User: How can a small binder grip a site made largely of beta strands, where backbone groups need hydrogen-bond partners and nonpolar side chains lie among charged ones? The target is a Bacillota iron-only hydrogenase system regulator, or possibly one domain of it.

Target sequence: MYQHISVVGILVPHRAELGPQVQEVLTRHGDAILSRAGLPDGDKENGIITLTLAADQARAEAVAADLRRLPGVTAASLSLR

Starting binder: SSILERIFKIIAQYAPELFDFVDVELSAEGDNIQLIVTPREDPTDEDKKEFADDMAKIIQALLSQ

Folding the sequences together gives this model.
């Protein structure tokens, strides 16, 4: 049973180069991650990752903030209270 | 106002019934944007899963624009 659900969306520029760094951040927060949808395949230079977290808004924002420290990475969160 | 307007248009497009069941708040601090969705009634575990799926669609749409 999950008391808190949040979603974090991540826009990763230059996904071939930044992917491993994004994965490192996700590994540090792995205990909160319920699921993730990976980067789109194809010709796009950028990728989008969507995380579903067992996390309240403060924790989801902490995850998003860690991701935003990576150069050019955009992250946003949406929390179910 | 323009970011909030974009968000509500995306919700209306991808999950319009959400407006009937939740209140939405925008929390912004610098470049940090967080949406807080508050169900008007306590959601069941099944409702939470459905909300998570809808929220993922909203966030993917927001980031793709």
């Amino acid at each position: 049973m999950y008391q808190h659900i949040s979603v974090v969306g991540i826009l990763v520029p230059h996904r071939a180069e930044l992917g491993p760094q994004v994965q490192e951040v996700l590994t540090r927060h792995g205990d909160a991650i319920l699921s993730r949808a990976g980067l789109p395949d194809g010709d796009k230079e950028n990728g989008i990752i969507t995380l579903t977290l067992a996390a309240d808004q403060a924790r989801a924002e902490a995850v998003a903030a860690d991701l935003r420290r990576l150069p050019g990475v955009t992250a946003a969160s949406l929390s179910l209270r | 106002s323009s970011i909030l307007e974009r968000i509500f248009k995306i919700i209306a497009q991808y999950a319009p019934e959400l407006f009937d069941f939740v209140d939405v708040e925008l929390s912004a601090e610098g470049d940090n944007i967080q949406l807080i969705v508050t169900p008007r009634e306590d959601p069941t575990d099944e409702d939470k899963k459905e909300f998570a799926d809808d929220m993922a669609k909203i966030i993917q749409a927001l980031l793709s624009q």

Model: This minibinder pairs its second strand with the target's strand around Ser77 to Arg81 and lays its third helix across the neighboring nonpolar surface. All complexes here are computer models, so the binding outcomes are predicted rather than measured.

User: One candidate swaps the binder's glutamine 34 to valine and phenylalanine 51 to asparagine. Gln34 hydrogen-bonds to target Ser77 and the Gln57 backbone, and Phe51 rests on target Leu80. What happens?

Model: Predicted affinity falls, and no reliable pose emerges. Losing either the hydrogen bonds or the nonpolar cover could be responsible.

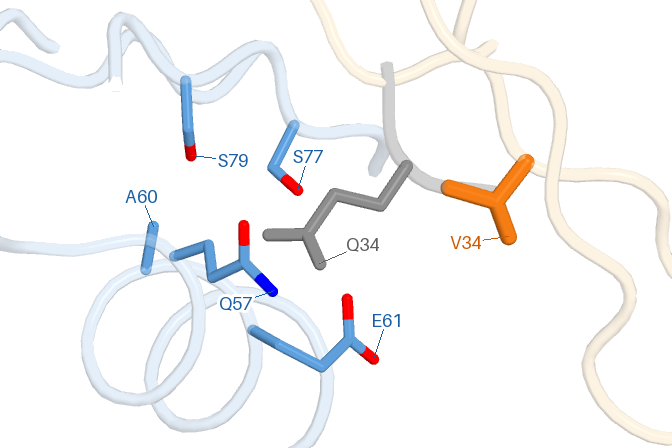
Glutamine 34 to valine, overlaid on the parent pose near target Gln57 and Ser77, with the old side chain gray, the new one orange and target residues blue. Dashes in these pictures mark polar contacts in a single prediction; the description keeps to bonds found in a majority of the models.

User: What about aspartate 31 to asparagine with leucine 35 to isoleucine? Asp31, in a loop, has no steady partner. Leu35 pairs with the backbone of target Ser77 and Ser79 and touches Leu78.

Model: Predicted affinity rises sharply, and this becomes the parent sequence. Ile35 keeps the same contacts and Asn31 has no steady ones, while binder Gln34 now reaches target Glu61, and Met55 reaches target Ser6 and Ser79. Isoleucine's beta branching may steady the strand, or removing a charge may help; the contacts don't settle it.

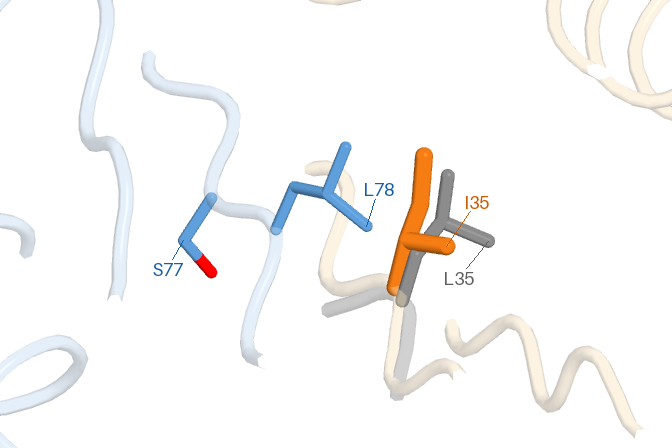
Leucine 35 to isoleucine beside target Ser77 and Leu78.

User: And isoleucine 36 to methionine with methionine 55 to glutamate? Ile36 lies against target Gln57 and Arg81, while the helical Met55 covers Val7, Leu78 and Leu80.

Model: These swaps are expected to reduce affinity greatly, leaving the binder's placement uncertain. Burying glutamate's charge on that nonpolar patch is a likely cost.

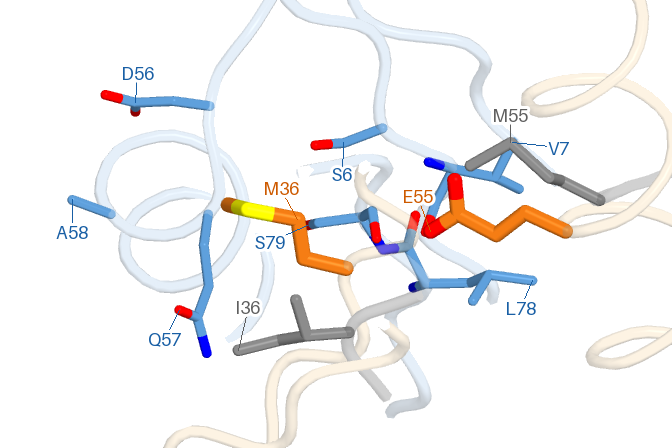
Methionine 55 to glutamate and isoleucine 36 to methionine, overlaid on the parent pose near target Val7, Gln57 and Leu78.

User: Take isoleucine 33 to aspartate, isoleucine 35 to leucine and alanine 52 to glutamine. Ile33 grazes target Ser77, Ile35 pairs with the target strand, and Ala52 brushes target Ile5, Val7 and Thr52.

Model: Predicted affinity falls steeply, with no dependable pose. Aspartate suits strands poorly, glutamine may crowd the helix face, and restoring leucine may undo some of the earlier gain.

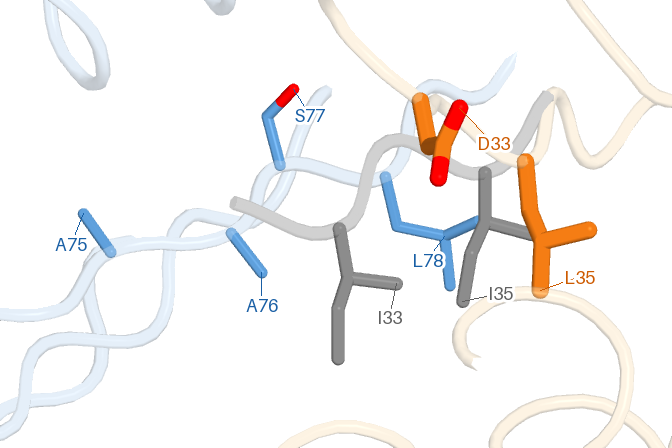
Isoleucine 35 to leucine and isoleucine 33 to aspartate near target Ala76, Ser77 and Leu78.

User: How about isoleucine 35 to phenylalanine, isoleucine 59 to threonine and leucine 63 to isoleucine? Ile35 touches target Leu78; on the helix, Ile59 covers target Val7, Gly9 and Leu78, and Leu63 meets Gly9, Ile10 and Ile48.

Model: A large fall in affinity is predicted, and the docking is unresolved. Three nonpolar contacts change shape or polarity together, so no one swap can be blamed.

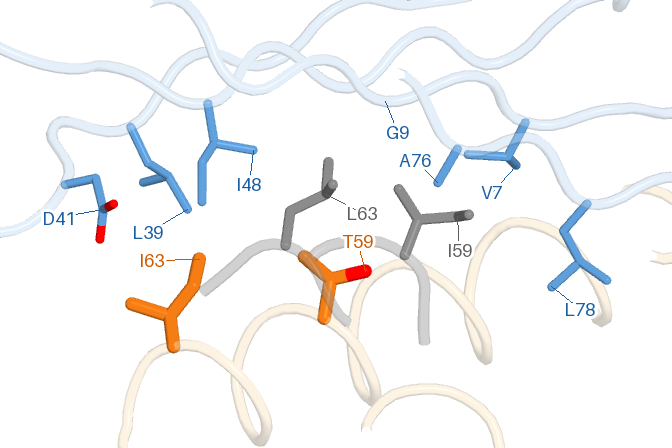
Isoleucine 59 to threonine and leucine 63 to isoleucine, overlaid on the parent pose near target Val7, Gly9 and Ile48.

User: What of asparagine 32 to threonine with isoleucine 35 to valine? Asn32 hydrogen-bonds to target Arg68, and Ile35 sits against Leu78.

Model: The pair is expected to reduce affinity sharply, and the models offer no firm arrangement. Threonine may miss the arginine, and valine may leave a gap. Both are beta-branched, so favoring a strand is apparently not enough.

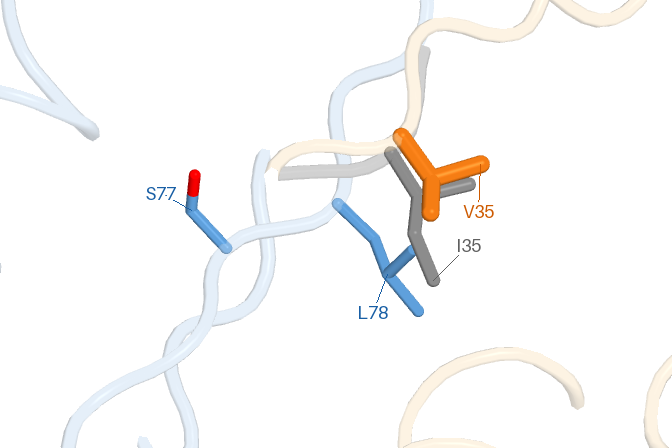
Isoleucine 35 to valine beside target Ser77 and Leu78.

User: Consider asparagine 32 to tyrosine, isoleucine 36 to valine and lysine 49 to methionine. Asn32 binds target Arg68, Ile36 touches Gln57 and Arg81, and the helical Lys49 has no lasting contact.

Model: This candidate is expected to enhance affinity and becomes the parent sequence. Tyr32 lies against target Ala64, Arg68, Ala75 and Ala76 and hydrogen-bonds to Ser77, while binder Asn31 now hydrogen-bonds to Arg68. Val36 keeps the old contacts, and Met49 reaches target Tyr2. The ring plausibly fills space between the target's helix and strand, though its share of the gain is unknown.

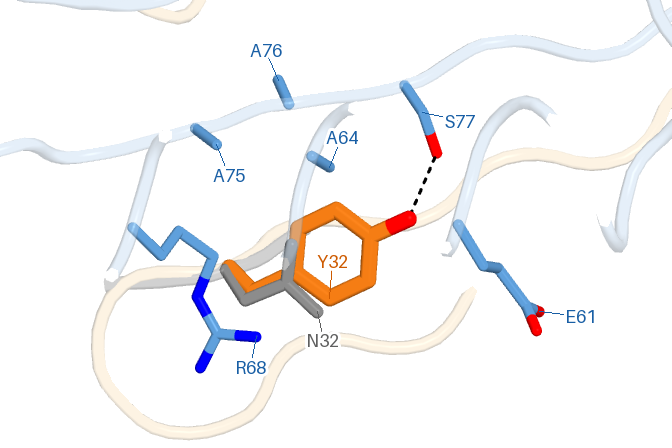
Asparagine 32 to tyrosine among target Ala64, Arg68 and Ser77.

User: Suppose we swap glutamate 25 to arginine, tyrosine 32 to leucine and phenylalanine 51 to tryptophan. Glu25, on the first strand, forms a salt bridge with target Arg81; Tyr32 spans Arg68 and Ser77, and Phe51 touches Leu80.

Model: Predicted affinity falls a long way, without a credible pose. Arginine probably repels Arg81, leucine cannot hydrogen-bond to Ser77, and tryptophan may be too bulky.

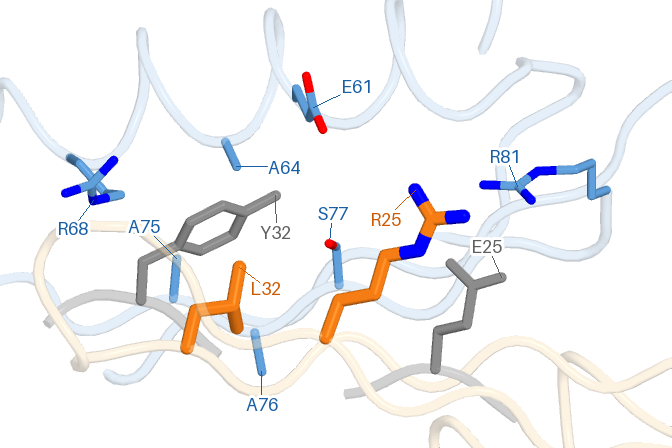
Tyrosine 32 to leucine and glutamate 25 to arginine, overlaid on the parent pose near target Arg68, Ser77 and Arg81.

User: And asparagine 31 to valine, glutamine 34 to tyrosine and isoleucine 59 to proline? Asn31 hydrogen-bonds to target Arg68 and the backbone of Val73 and Ala75. Gln34 only skims target Gln57, Glu61 and Ser77, and Ile59 covers Val7 and Leu78.

Model: The expected result is greatly reduced affinity and an ill-defined complex. Proline probably distorts the helix, and valine's side chain makes no hydrogen bonds.

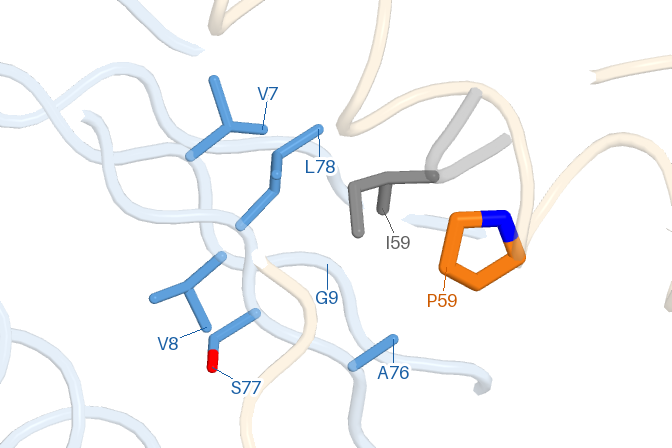
Isoleucine 59 to proline, overlaid on the parent pose near target Val7, Ala76 and Leu78.

User: What about aspartate 45 to tyrosine with leucine 63 to histidine, both on the helix? Asp45 touches target Met1, and Leu63 nestles among Gly9, Ile10, Ile48 and Ala76.

Model: Predicted affinity falls heavily, and the binder finds no definite seat. A polar ring may suit that nonpolar hollow poorly, though the tyrosine could also contribute.

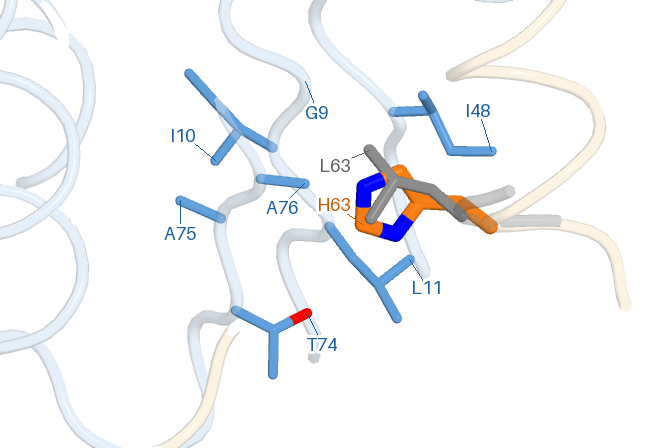
Leucine 63 to histidine near target Gly9, Ile10 and Ile48.

User: How does asparagine 31 to valine fare with threonine 38 to tyrosine? Asn31 holds target Arg68, and Thr38, on the pairing strand, just reaches Arg81.

Model: Again the swaps are expected to reduce affinity greatly, with the pose in doubt. Both candidates carrying Val31 lose ground, suggesting that the loop's polar contacts matter, although neither tests valine alone.

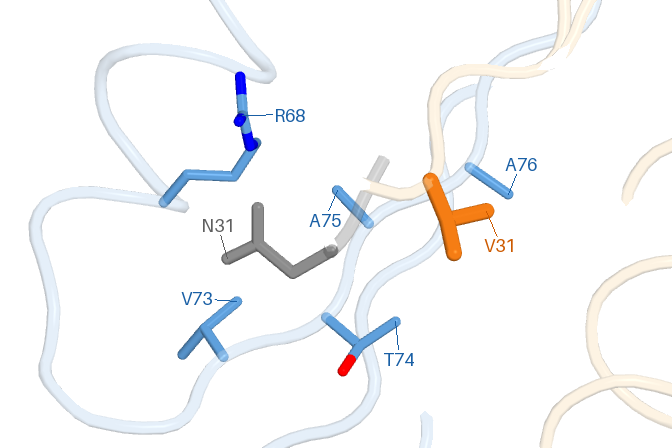
Asparagine 31 to valine, overlaid on the parent pose near target Arg68, Val73 and Ala75.

User: Take isoleucine 33 to alanine and lysine 48 to histidine. Ile33 now pairs with target Ala75 and Ser77 and touches Ala76. The binder's helical Lys48 hydrogen-bonds to the backbone of target Tyr2 and Gln3.

Model: Predicted affinity falls markedly, and no clear binding mode appears. Alanine offers less bulk and favors strands less, while histidine probably lacks lysine's reach.

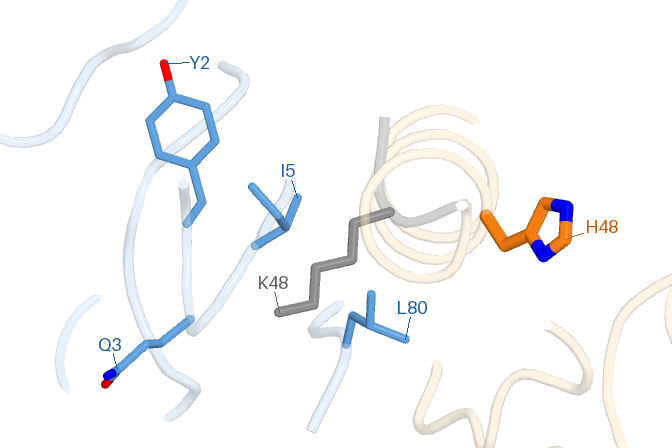
Lysine 48 to histidine, overlaid on the parent pose near target Tyr2, Gln3 and Ile5.

User: What of isoleucine 35 to threonine with leucine 63 to isoleucine? Ile35 contacts target Leu78, and Leu63 occupies the hollow by Ile10.

Model: Expected affinity falls far below the parent's, with no trustworthy pose. Threonine brings a hydroxyl to a nonpolar contact, and isoleucine's branching may fit the helix and hollow less well.

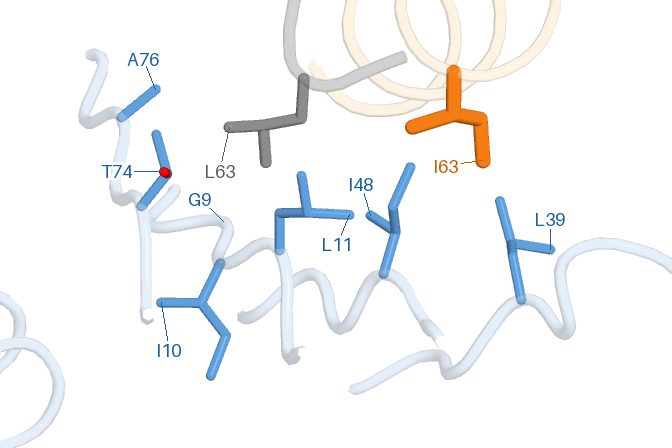
Leucine 63 to isoleucine, overlaid on the parent pose near target Gly9, Ile10 and Ile48.

User: And glutamate 25 to aspartate with leucine 63 to asparagine? Glu25 pairs with target Arg81, and Leu63 touches Ile10 and Ala76.

Model: The predictions show sharply reduced affinity and an unsettled complex. Aspartate keeps the charge but may fall short of the arginine, while asparagine gives up nonpolar packing.

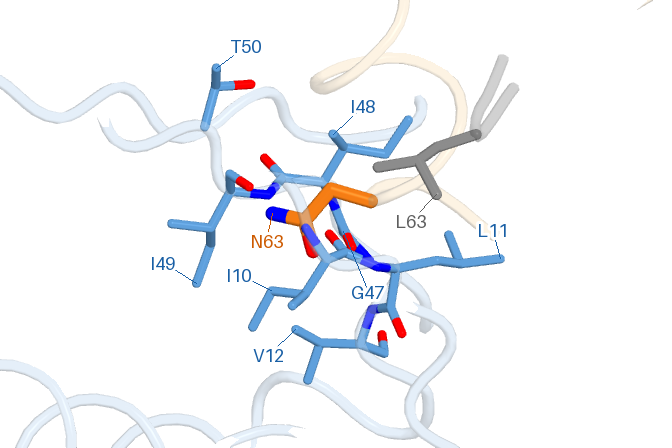
Leucine 63 to asparagine near target Ile10, Ile48 and Thr50.

User: How about glutamate 25 to alanine with isoleucine 35 to tryptophan? The old residues meet target Arg81 and Leu78, respectively.

Model: Predicted affinity falls substantially, and the binder's position is unclear. Alanine cannot form the salt bridge, and tryptophan may crowd the paired strands.

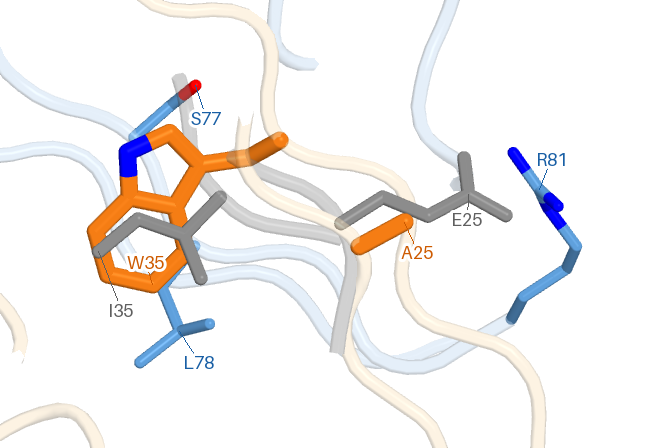
Isoleucine 35 to tryptophan and glutamate 25 to alanine near target Ser77, Leu78 and Arg81.

User: Consider valine 22 to phenylalanine with methionine 55 to phenylalanine. Val22, on the first strand, has no regular target contact. Met55 touches target Ser6, Val7, Leu78, Ser79 and Leu80.

Model: Predicted affinity rises, and both swaps are kept. Phe22 reaches target Leu80, and Phe55 settles on Val7 and Leu78. Binder Phe51 loses contact with Leu80, as does Gln60 with target Leu39. The new rings may cover the nonpolar patch better, though neither is tested separately.

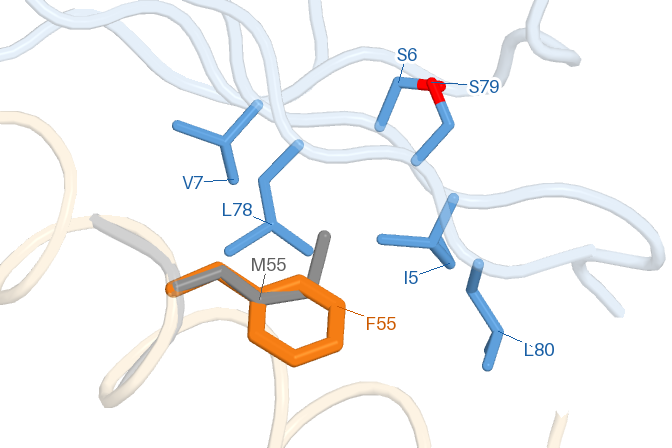
Methionine 55 to phenylalanine near target Val7, Leu78 and Leu80.

User: Which design is best overall, and what does this target want?

Model: That latest parent sequence has a confidently modeled interface and far higher predicted affinity than the start: SSILERIFKIIAQYAPELFDFFDVELSAEGNYIQIVVTPREDPTDEDKMEFADDFAKIIQALLSQ

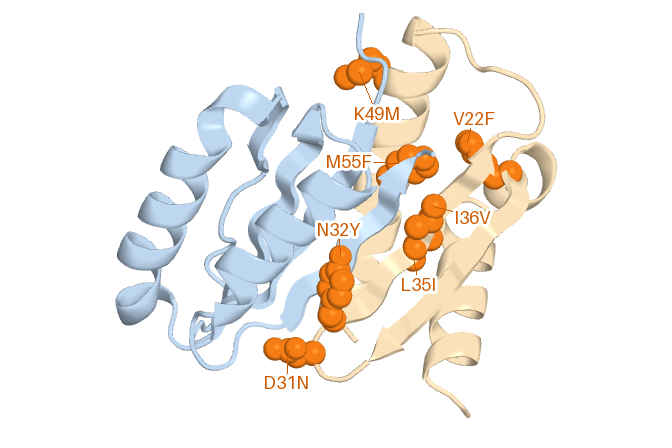
The final complex, with the target pale blue, the binder pale orange and side chains that differ from the start as orange spheres.

Model: The predictions favor a strand that pairs with target Ala75 through Arg81 using binder Ile33, Ile35 and Val37, with isoleucine preferred at 35 over smaller, polar or aromatic residues. Beside it, they favor nonpolar cover: binder Phe22 on target Leu80, Phe55 and Ile59 on Val7 and Leu78, and Leu63 by Ile10.

At the edges, they favor polar groups with enough reach: binder Glu25 for target Arg81, Asn31 for Arg68, the aromatic Tyr32 for Ser77, and Lys48 for the Tyr2 backbone. They disfavor charged or polar groups on the nonpolar face, proline within the helix, and shortening or removing those polar anchors. Because every candidate combines swaps, each preference remains an inference.